# Minibinder mutants against a LacX-related protein

The target is a LacX-related protein from Gemmiger formicilis.

Target sequence: MEKTVRHTLAVYNPSEPELRFGIGYHPAFAIPFDDAHTPADYEFRFDKLESPLCVSCLPNGLLNGTDYHYLARNTRTVPLTDDLFDNDSHCMLNLRSKTLAIVEKDTGRAVRCNIEGYPYVLIWSKPEKPYRFVCIEPWHSLPGEENGPLTWEDRPCAAALHPGETWSTTLCTTFER

Starting binder: DRFTVRIRIFRTKNSVIIQFEYEDDGIEVASFTIFFFYDFVDDDDDDDDPDFELKDEVELDDDDDD

Predicted complex (target, then binder):
Amino acid sequence: MEKTVRHTLAVYNPSEPELRFGIGYHPAFAIPFDDAHTPADYEFRFDKLESPLCVSCLPNGLLNGTDYHYLARNTRTVPLTDDLFDNDSHCMLNLRSKTLAIVEKDTGRAVRCNIEGYPYVLIWSKPEKPYRFVCIEPWHSLPGEENGPLTWEDRPCAAALHPGETWSTTLCTTFER
Amino acid sequence: DRFTVRIRIFRTKNSVIIQFEYEDDGIEVASFTIFFFYDFVDDDDDDDDPDFELKDEVELDDDDDD
Repeated sequence: MEKTVRHTLAVYNPSEPELRFGIGYHPAFAIPFDDAHTPADYEFRFDKLESPLCVSCLPNGLLNGTDYHYLARNTRTVPLTDDLFDNDSHCMLNLRSKTLAIVEKDTGRAVRCNIEGYPYVLIWSKPEKPYRFVCIEPWHSLPGEENGPLTWEDRPCAAALHPGETWSTTLCTTFER
Repeated sequence: DRFTVRIRIFRTKNSVIIQFEYEDDGIEVASFTIFFFYDFVDDDDDDDDPDFELKDEVELDDDDDD
């Protein structure tokens, strides 16, 4: 049985000044899906081969802004290891995949998000063990950067709406049981 | 065995945060937080404060198993 949640956000600027904004989804999905499983039974799964290029994080959780690293090479999967989030989130850039899921390996049960059209996709959980949840976070703007612009107006990824303009985005999340 | 949604909205000076909690059979399976951060460029007029419209439409679909 599959259940799908669709969020459609629409932003409209009826005002005279230009509106600058950043927007992102931060869903957290409970894991394990039942008491018979542990976090080690799960992996993140792309629908295409990926070599995820990530913006490096600082210890305080802010993005480095200048340093990049590959999370993995030529893979469809990233295992949910105990140390995966010891340095906070992984902010992946311009993925080729249309979906990203957290998948229970032995059963194929999953939670799957569309990520097509999102320039930034983060994965995260608290660096505490055992994990109780994981996040798949599609964003249209980067999170804060050390020494970066202080307002959304000045951020290079901020969207802009002139008077009378509308912008929208849609996130589909499918619970595959 | 119902898939249900609870919604909370928080507005601060320069942000709107929308939180959705999804339960299956009374057990929380997901929590969605949407972050919207914004500034209006070059505007300080407090008399008729500039604002925006933000709509979040949520659709829930259950697929039949065949």

All structures and effects described here come from computation, not from experiment.

## Y22->V/F32->L/D63->K

How does this mutant compare with the starting binder, the first reference?

Prediction: It is tolerated, and the reference stays. Binder strand residue 22 loses its hydrogen bond to target H7 and shifts from target V5 to F175. L32, in the next strand, keeps touching target P27, so a smaller hydrophobic side chain may suffice. Loop residue K63 removes a like-charge pairing with target E2 but also loses a backbone hydrogen bond.

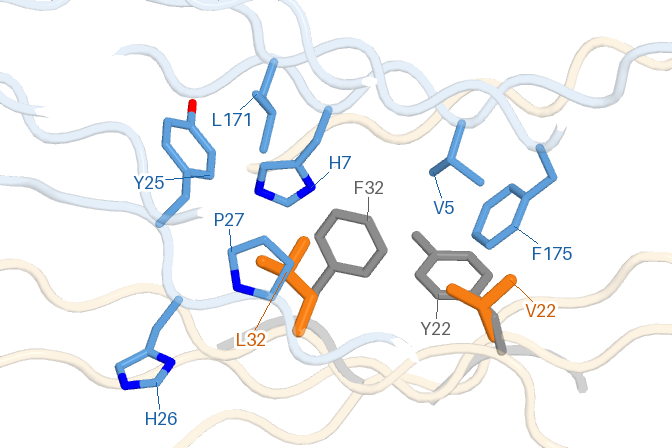
F32->L and Y22->V near target H7, P27 and F175, with old side chains gray, new ones orange and target residues blue. Each close-up shows one of several predicted models, with close polar atoms joined by dashes; the text follows the consensus of the predictions, so the two can differ.

## F35->Y/D51->E

What follows from adding a hydroxyl and lengthening an acid?

Prediction: The pair is expected to enhance affinity and becomes the reference. Binder Y35, in a strand, lies against target H26 and W139 as phenylalanine did, while loop residue E51 retains the hydrogen bond to target S15. These unchanged contacts do not explain the gain, though binder D61 forms a salt bridge with target R6.

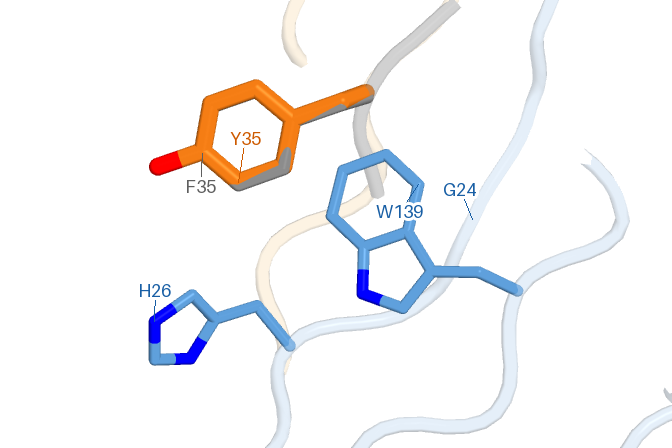
F35->Y beside target G24, H26 and W139.

## F36->Y/V41->I/E53->D/E59->D

What do these conservative replacements do?

Prediction: Their net effect is neutral, and they are not kept. Binder strand residue Y36 still covers target V11, F21 and I23. I41, D53 and D59 lose backbone hydrogen bonds to target E18, Y12 and R6, respectively, at surprisingly little apparent cost.

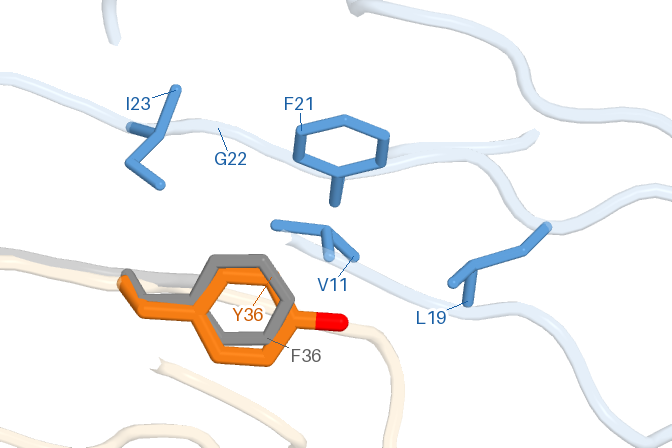
F36->Y with target V11, F21 and I23.

## A30->M/F36->H/F52->T/L54->K

How does this set fare?

Prediction: It is severely damaging and is discarded. No reliable binding arrangement emerges, so new contacts cannot be assessed. Binder strand residues A30 and F36 sit on hydrophobic target patches in the reference, whereas F52 and L54 hardly reach the target. Bulk at 30 or polarity at 36 could be responsible.

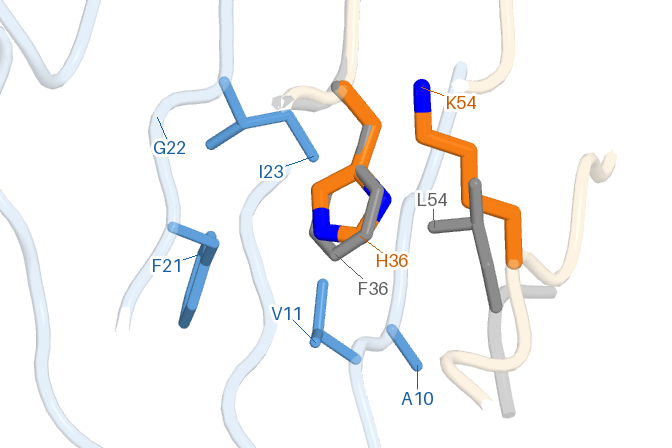
F36->H and L54->K near target A10, V11, F21 and I23.

## A30->N/F32->A

What happens when these positions on one strand change together?

Prediction: Affinity is expected to fall sharply, so the reference stands. Polar binder N30 loses alanine's contacts with target F29 and F175. Binder A32 reaches only target P27, whereas phenylalanine also meets H7, F29 and T173. The damage probably reflects lost hydrophobic packing at either or both positions.

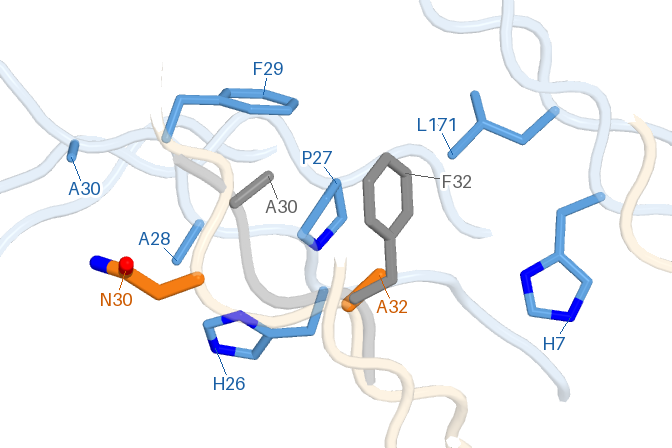
F32->A and A30->N near target H7, P27 and F29.

## V29->M/Y38->V/F40->H/P50->T

What comes of changing one long strand and a loop?

Prediction: The mutant is damaging and is dropped. Binder M29 adds contacts with target F175 and R177, but V38 no longer reaches target F21, H40 leaves target P17 and L19, and loop residue T50 leaves P17. Uncovering this nonpolar patch plausibly outweighs the addition.

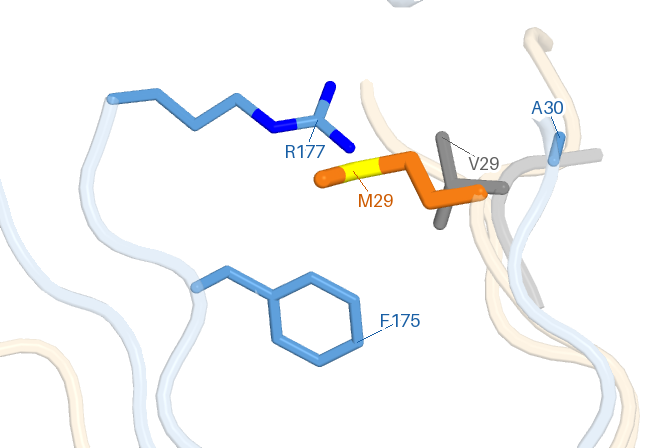
V29->M beside target A30, F175 and R177.

## F20->M/E57->S/L60->I/D62->E

How does the binder respond to these strand replacements?

Prediction: They are tolerated, leaving the reference unchanged. Binder M20 and I60 preserve packing against target H7 and V5, respectively. S57 keeps its hydrogen bond to target T8, which uses only backbone atoms. E62 gains a salt bridge to target K3 without a net benefit.

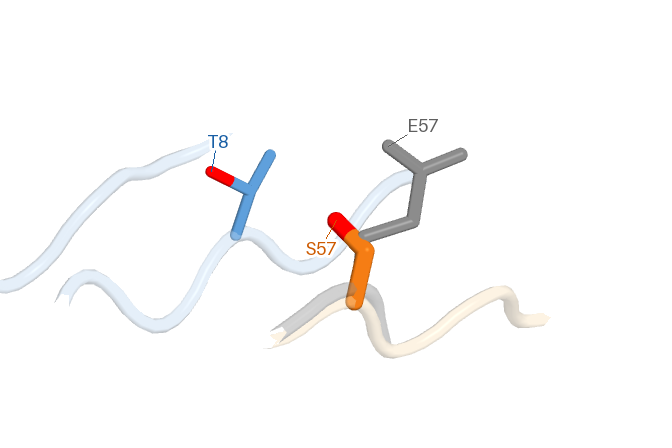
E57->S opposite target T8.

## D24->V/A30->V/D39->E/E57->S

What is the effect of these strand replacements, three of them at acids?

Prediction: The combination is advantageous and becomes the reference. Binder V24 trades salt bridges with target K3 and R177 for packing on K3 and F175, while binder D25 takes up the K3 bridge. V30 contacts target A28 and A30, adding a backbone hydrogen bond to A28. E39 rests on target W152, though near the like-charged E153, and S57 keeps its backbone pairing. The valines, which suit strands and nonpolar surfaces, may contribute, but neither is tested alone.

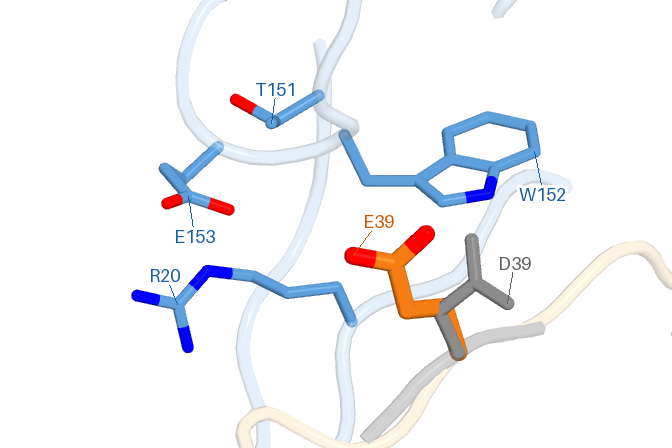
D39->E among target R20, T151, W152 and E153.

## V24->L/D56->K/D61->Q

Does a mutant with fewer acids behave differently?

Prediction: No appreciable change in affinity is expected, and it is not adopted. Binder L24 meets the same target residues as valine, and K56 reaches target L9, probably through its hydrocarbon stem. Q61 keeps its strand pairing with target T4 but loses the R6 salt bridge, which appears dispensable here.

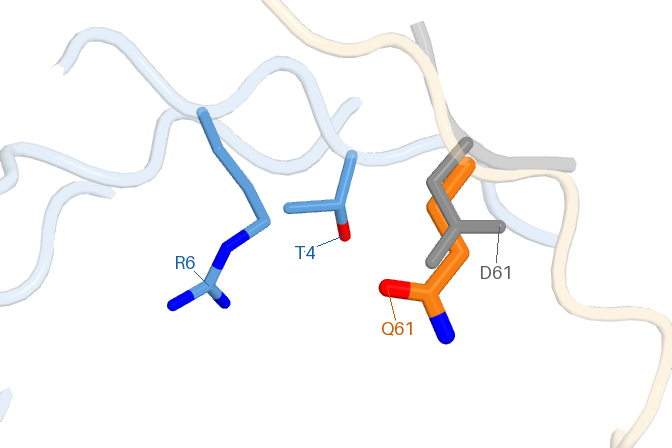
D61->Q near target T4 and R6.

## F20->L/V30->A/F37->G/S57->E

Where do two reversions and two new replacements lead?

Prediction: They are expected to reduce affinity and are not retained. Binder L20 and E57 preserve their contacts, but A30 packs less than valine. G37 keeps its backbone pairing with target G22, yet has no ring to set against target W139 and W152. Lost packing is a likely cause, perhaps compounded by glycine's flexibility within a strand.

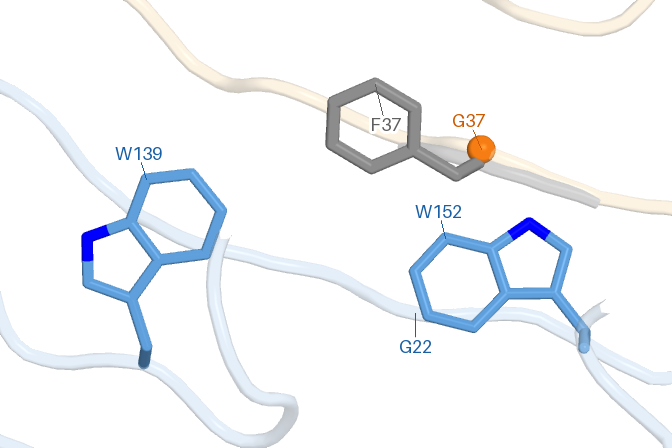
F37->G beside target G22, W139 and W152.

## Y38->F/L54->V

What does trimming these strand side chains do?

Prediction: The change is tolerated, and the reference remains. Binder F38 still contacts target L19 and F21, suggesting that the tyrosine hydroxyl adds little. Binder V54 reaches target L9 just as leucine does.

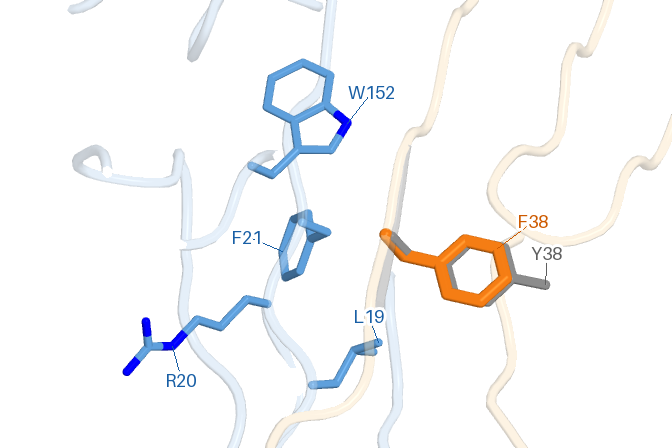
Y38->F near target L19 and F21.

## F36->L/F40->Y/E53->K

How does the binder fare with altered aromatics and a reversed charge?

Prediction: This mutant is strongly damaging and is set aside. Binder L36 still meets target V11, F21 and I23, while Y40 keeps target P17 and L19 and adds S15. K53 retains its backbone pairing with target Y12, its side chain moving to P14. The contacts do not explain so large a loss.

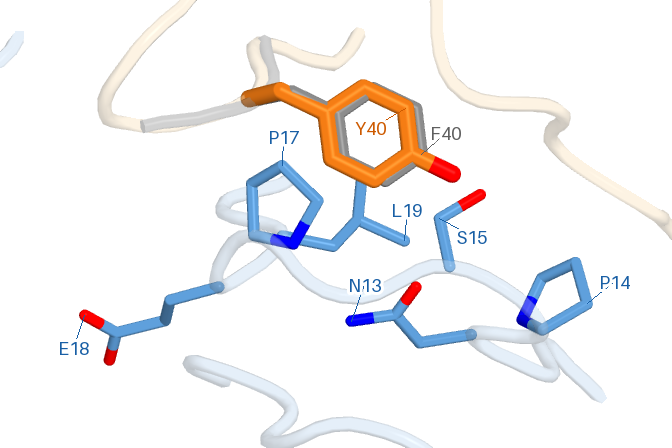
F40->Y against target S15, P17 and L19.

## F36->V/F52->I/S57->E/D63->N

What results from these strand and loop replacements?

Prediction: Enhanced affinity is expected, making this the reference. Binder V36 touches only target I23, loop residue I52 leaves target L19, and N63 makes no lasting contact. E57 pairs with the backbone of target R6 instead of T8. Elsewhere, binder Y22 gains contacts with target T173 and F175, and binder D1 bridges to target K3. The local contacts do not explain the improvement, but position 36 evidently need not be aromatic.

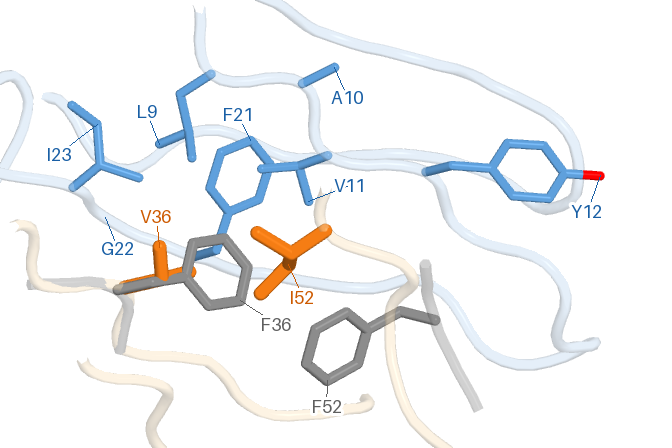
F36->V and F52->I near target L9, A10, V11 and I23.

## D25->N/D43->V/D56->L

What happens when three aspartates become uncharged?

Prediction: The replacements are advantageous and are carried forward as the reference. Binder loop residue N25 gives up the salt bridge to target K3 but hydrogen-bonds to the backbone of target M1 and F175; its amide can donate hydrogen bonds, unlike a carboxylate. Loop residue V43 stays on target P17, and strand residue L56 moves from target H7 to L9. Both now offer nonpolar side chains to nonpolar partners, which may help.

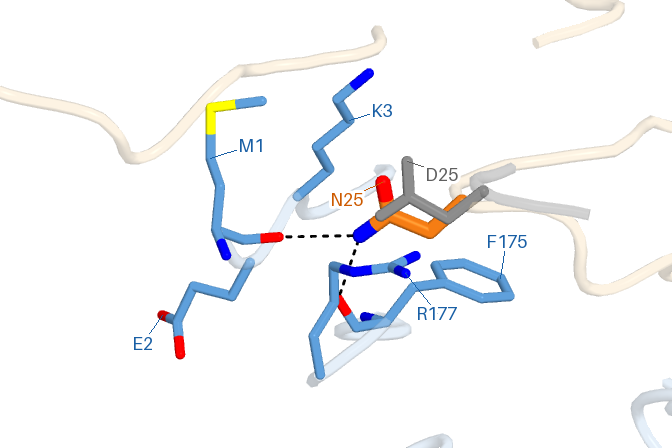
D25->N among target M1, K3, F175 and R177.

## F40->V/V41->E/L56->A/E59->K

How do smaller side chains and altered charges affect the binder?

Prediction: Affinity is expected to decline, so the reference holds. Binder V40 loses target S15, P17 and L19, and neighbouring loop residue E41 loses its backbone bond to target E18. A56 only grazes target L9, while K59 cannot form glutamate's salt bridge with target R6. Any of these losses could contribute.

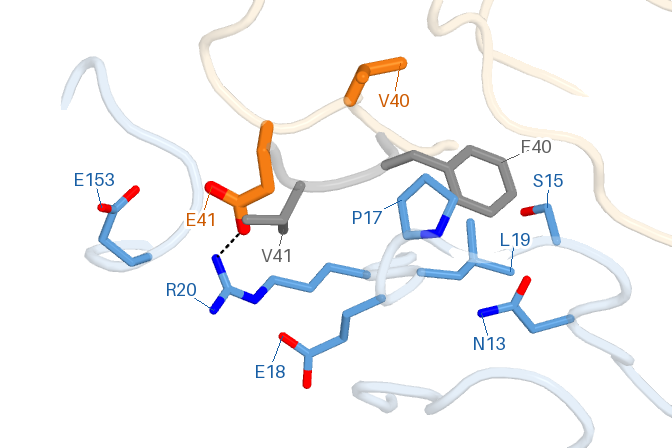
F40->V and V41->E near target P17, E18, L19 and R20.

## F3->A/I34->L/E53->L/D61->E

What does this mutant do to the interface?

Prediction: It is damaging and is not kept. Binder loop residue A3 loses phenylalanine's contact with target V5. In the strands, L34 adds target L9, L53 retains target Y12 and P14, and E61 preserves the bridge to target R6. The missing ring is a possible cause, though it is not tested separately.

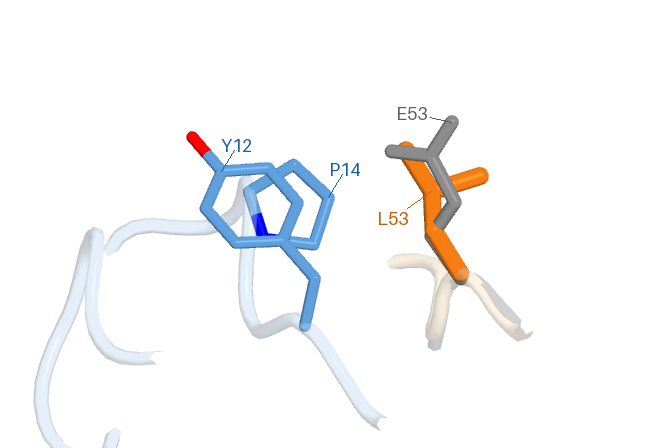
E53->L beside target Y12 and P14.

## The resulting design

The best design is the reference established by D25->N/D43->V/D56->L. It is predicted to bind far better than the starting binder, with a confidently modelled interface.

Final binder: DRFTVRIRIFRTKNSVIIQFEYEVNGIEVVSFTIYVFYEFVDVDDDDDDPEIELKLEVELDDNDDD

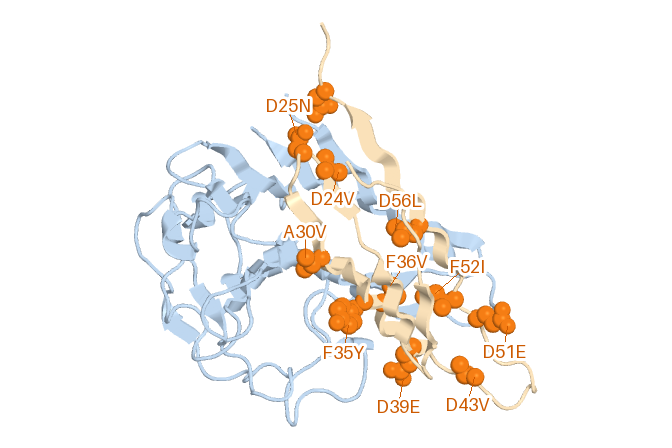
The final complex, with the target pale blue, the binder pale orange and side chains that differ from the start as orange spheres.

## What the target wants

The predictions favor two binder strands pairing with the target's backbone: roughly residues 28–41 along target E18–A30, and 53–61 along target T4–Y12.

They also favor hydrophobic side chains along these strands: valine at binder 30, phenylalanine or leucine at 32, aromatics at 35 and 37 against target W139, tyrosine or phenylalanine at 38, phenylalanine at 40 against target P17 and L19, and leucine at 56 against target L9. Near target K3 and F175, binder V24 and N25 belong to improved mutants, while binder 57 accepts serine or glutamate.

Changes best avoided, as far as these combined mutants show, include methionine or asparagine at binder 30, alanine at 3 or 32, glycine at 37, and histidine, valine or tyrosine at 40. Individual salt bridges appear less important than keeping the target's nonpolar surface covered.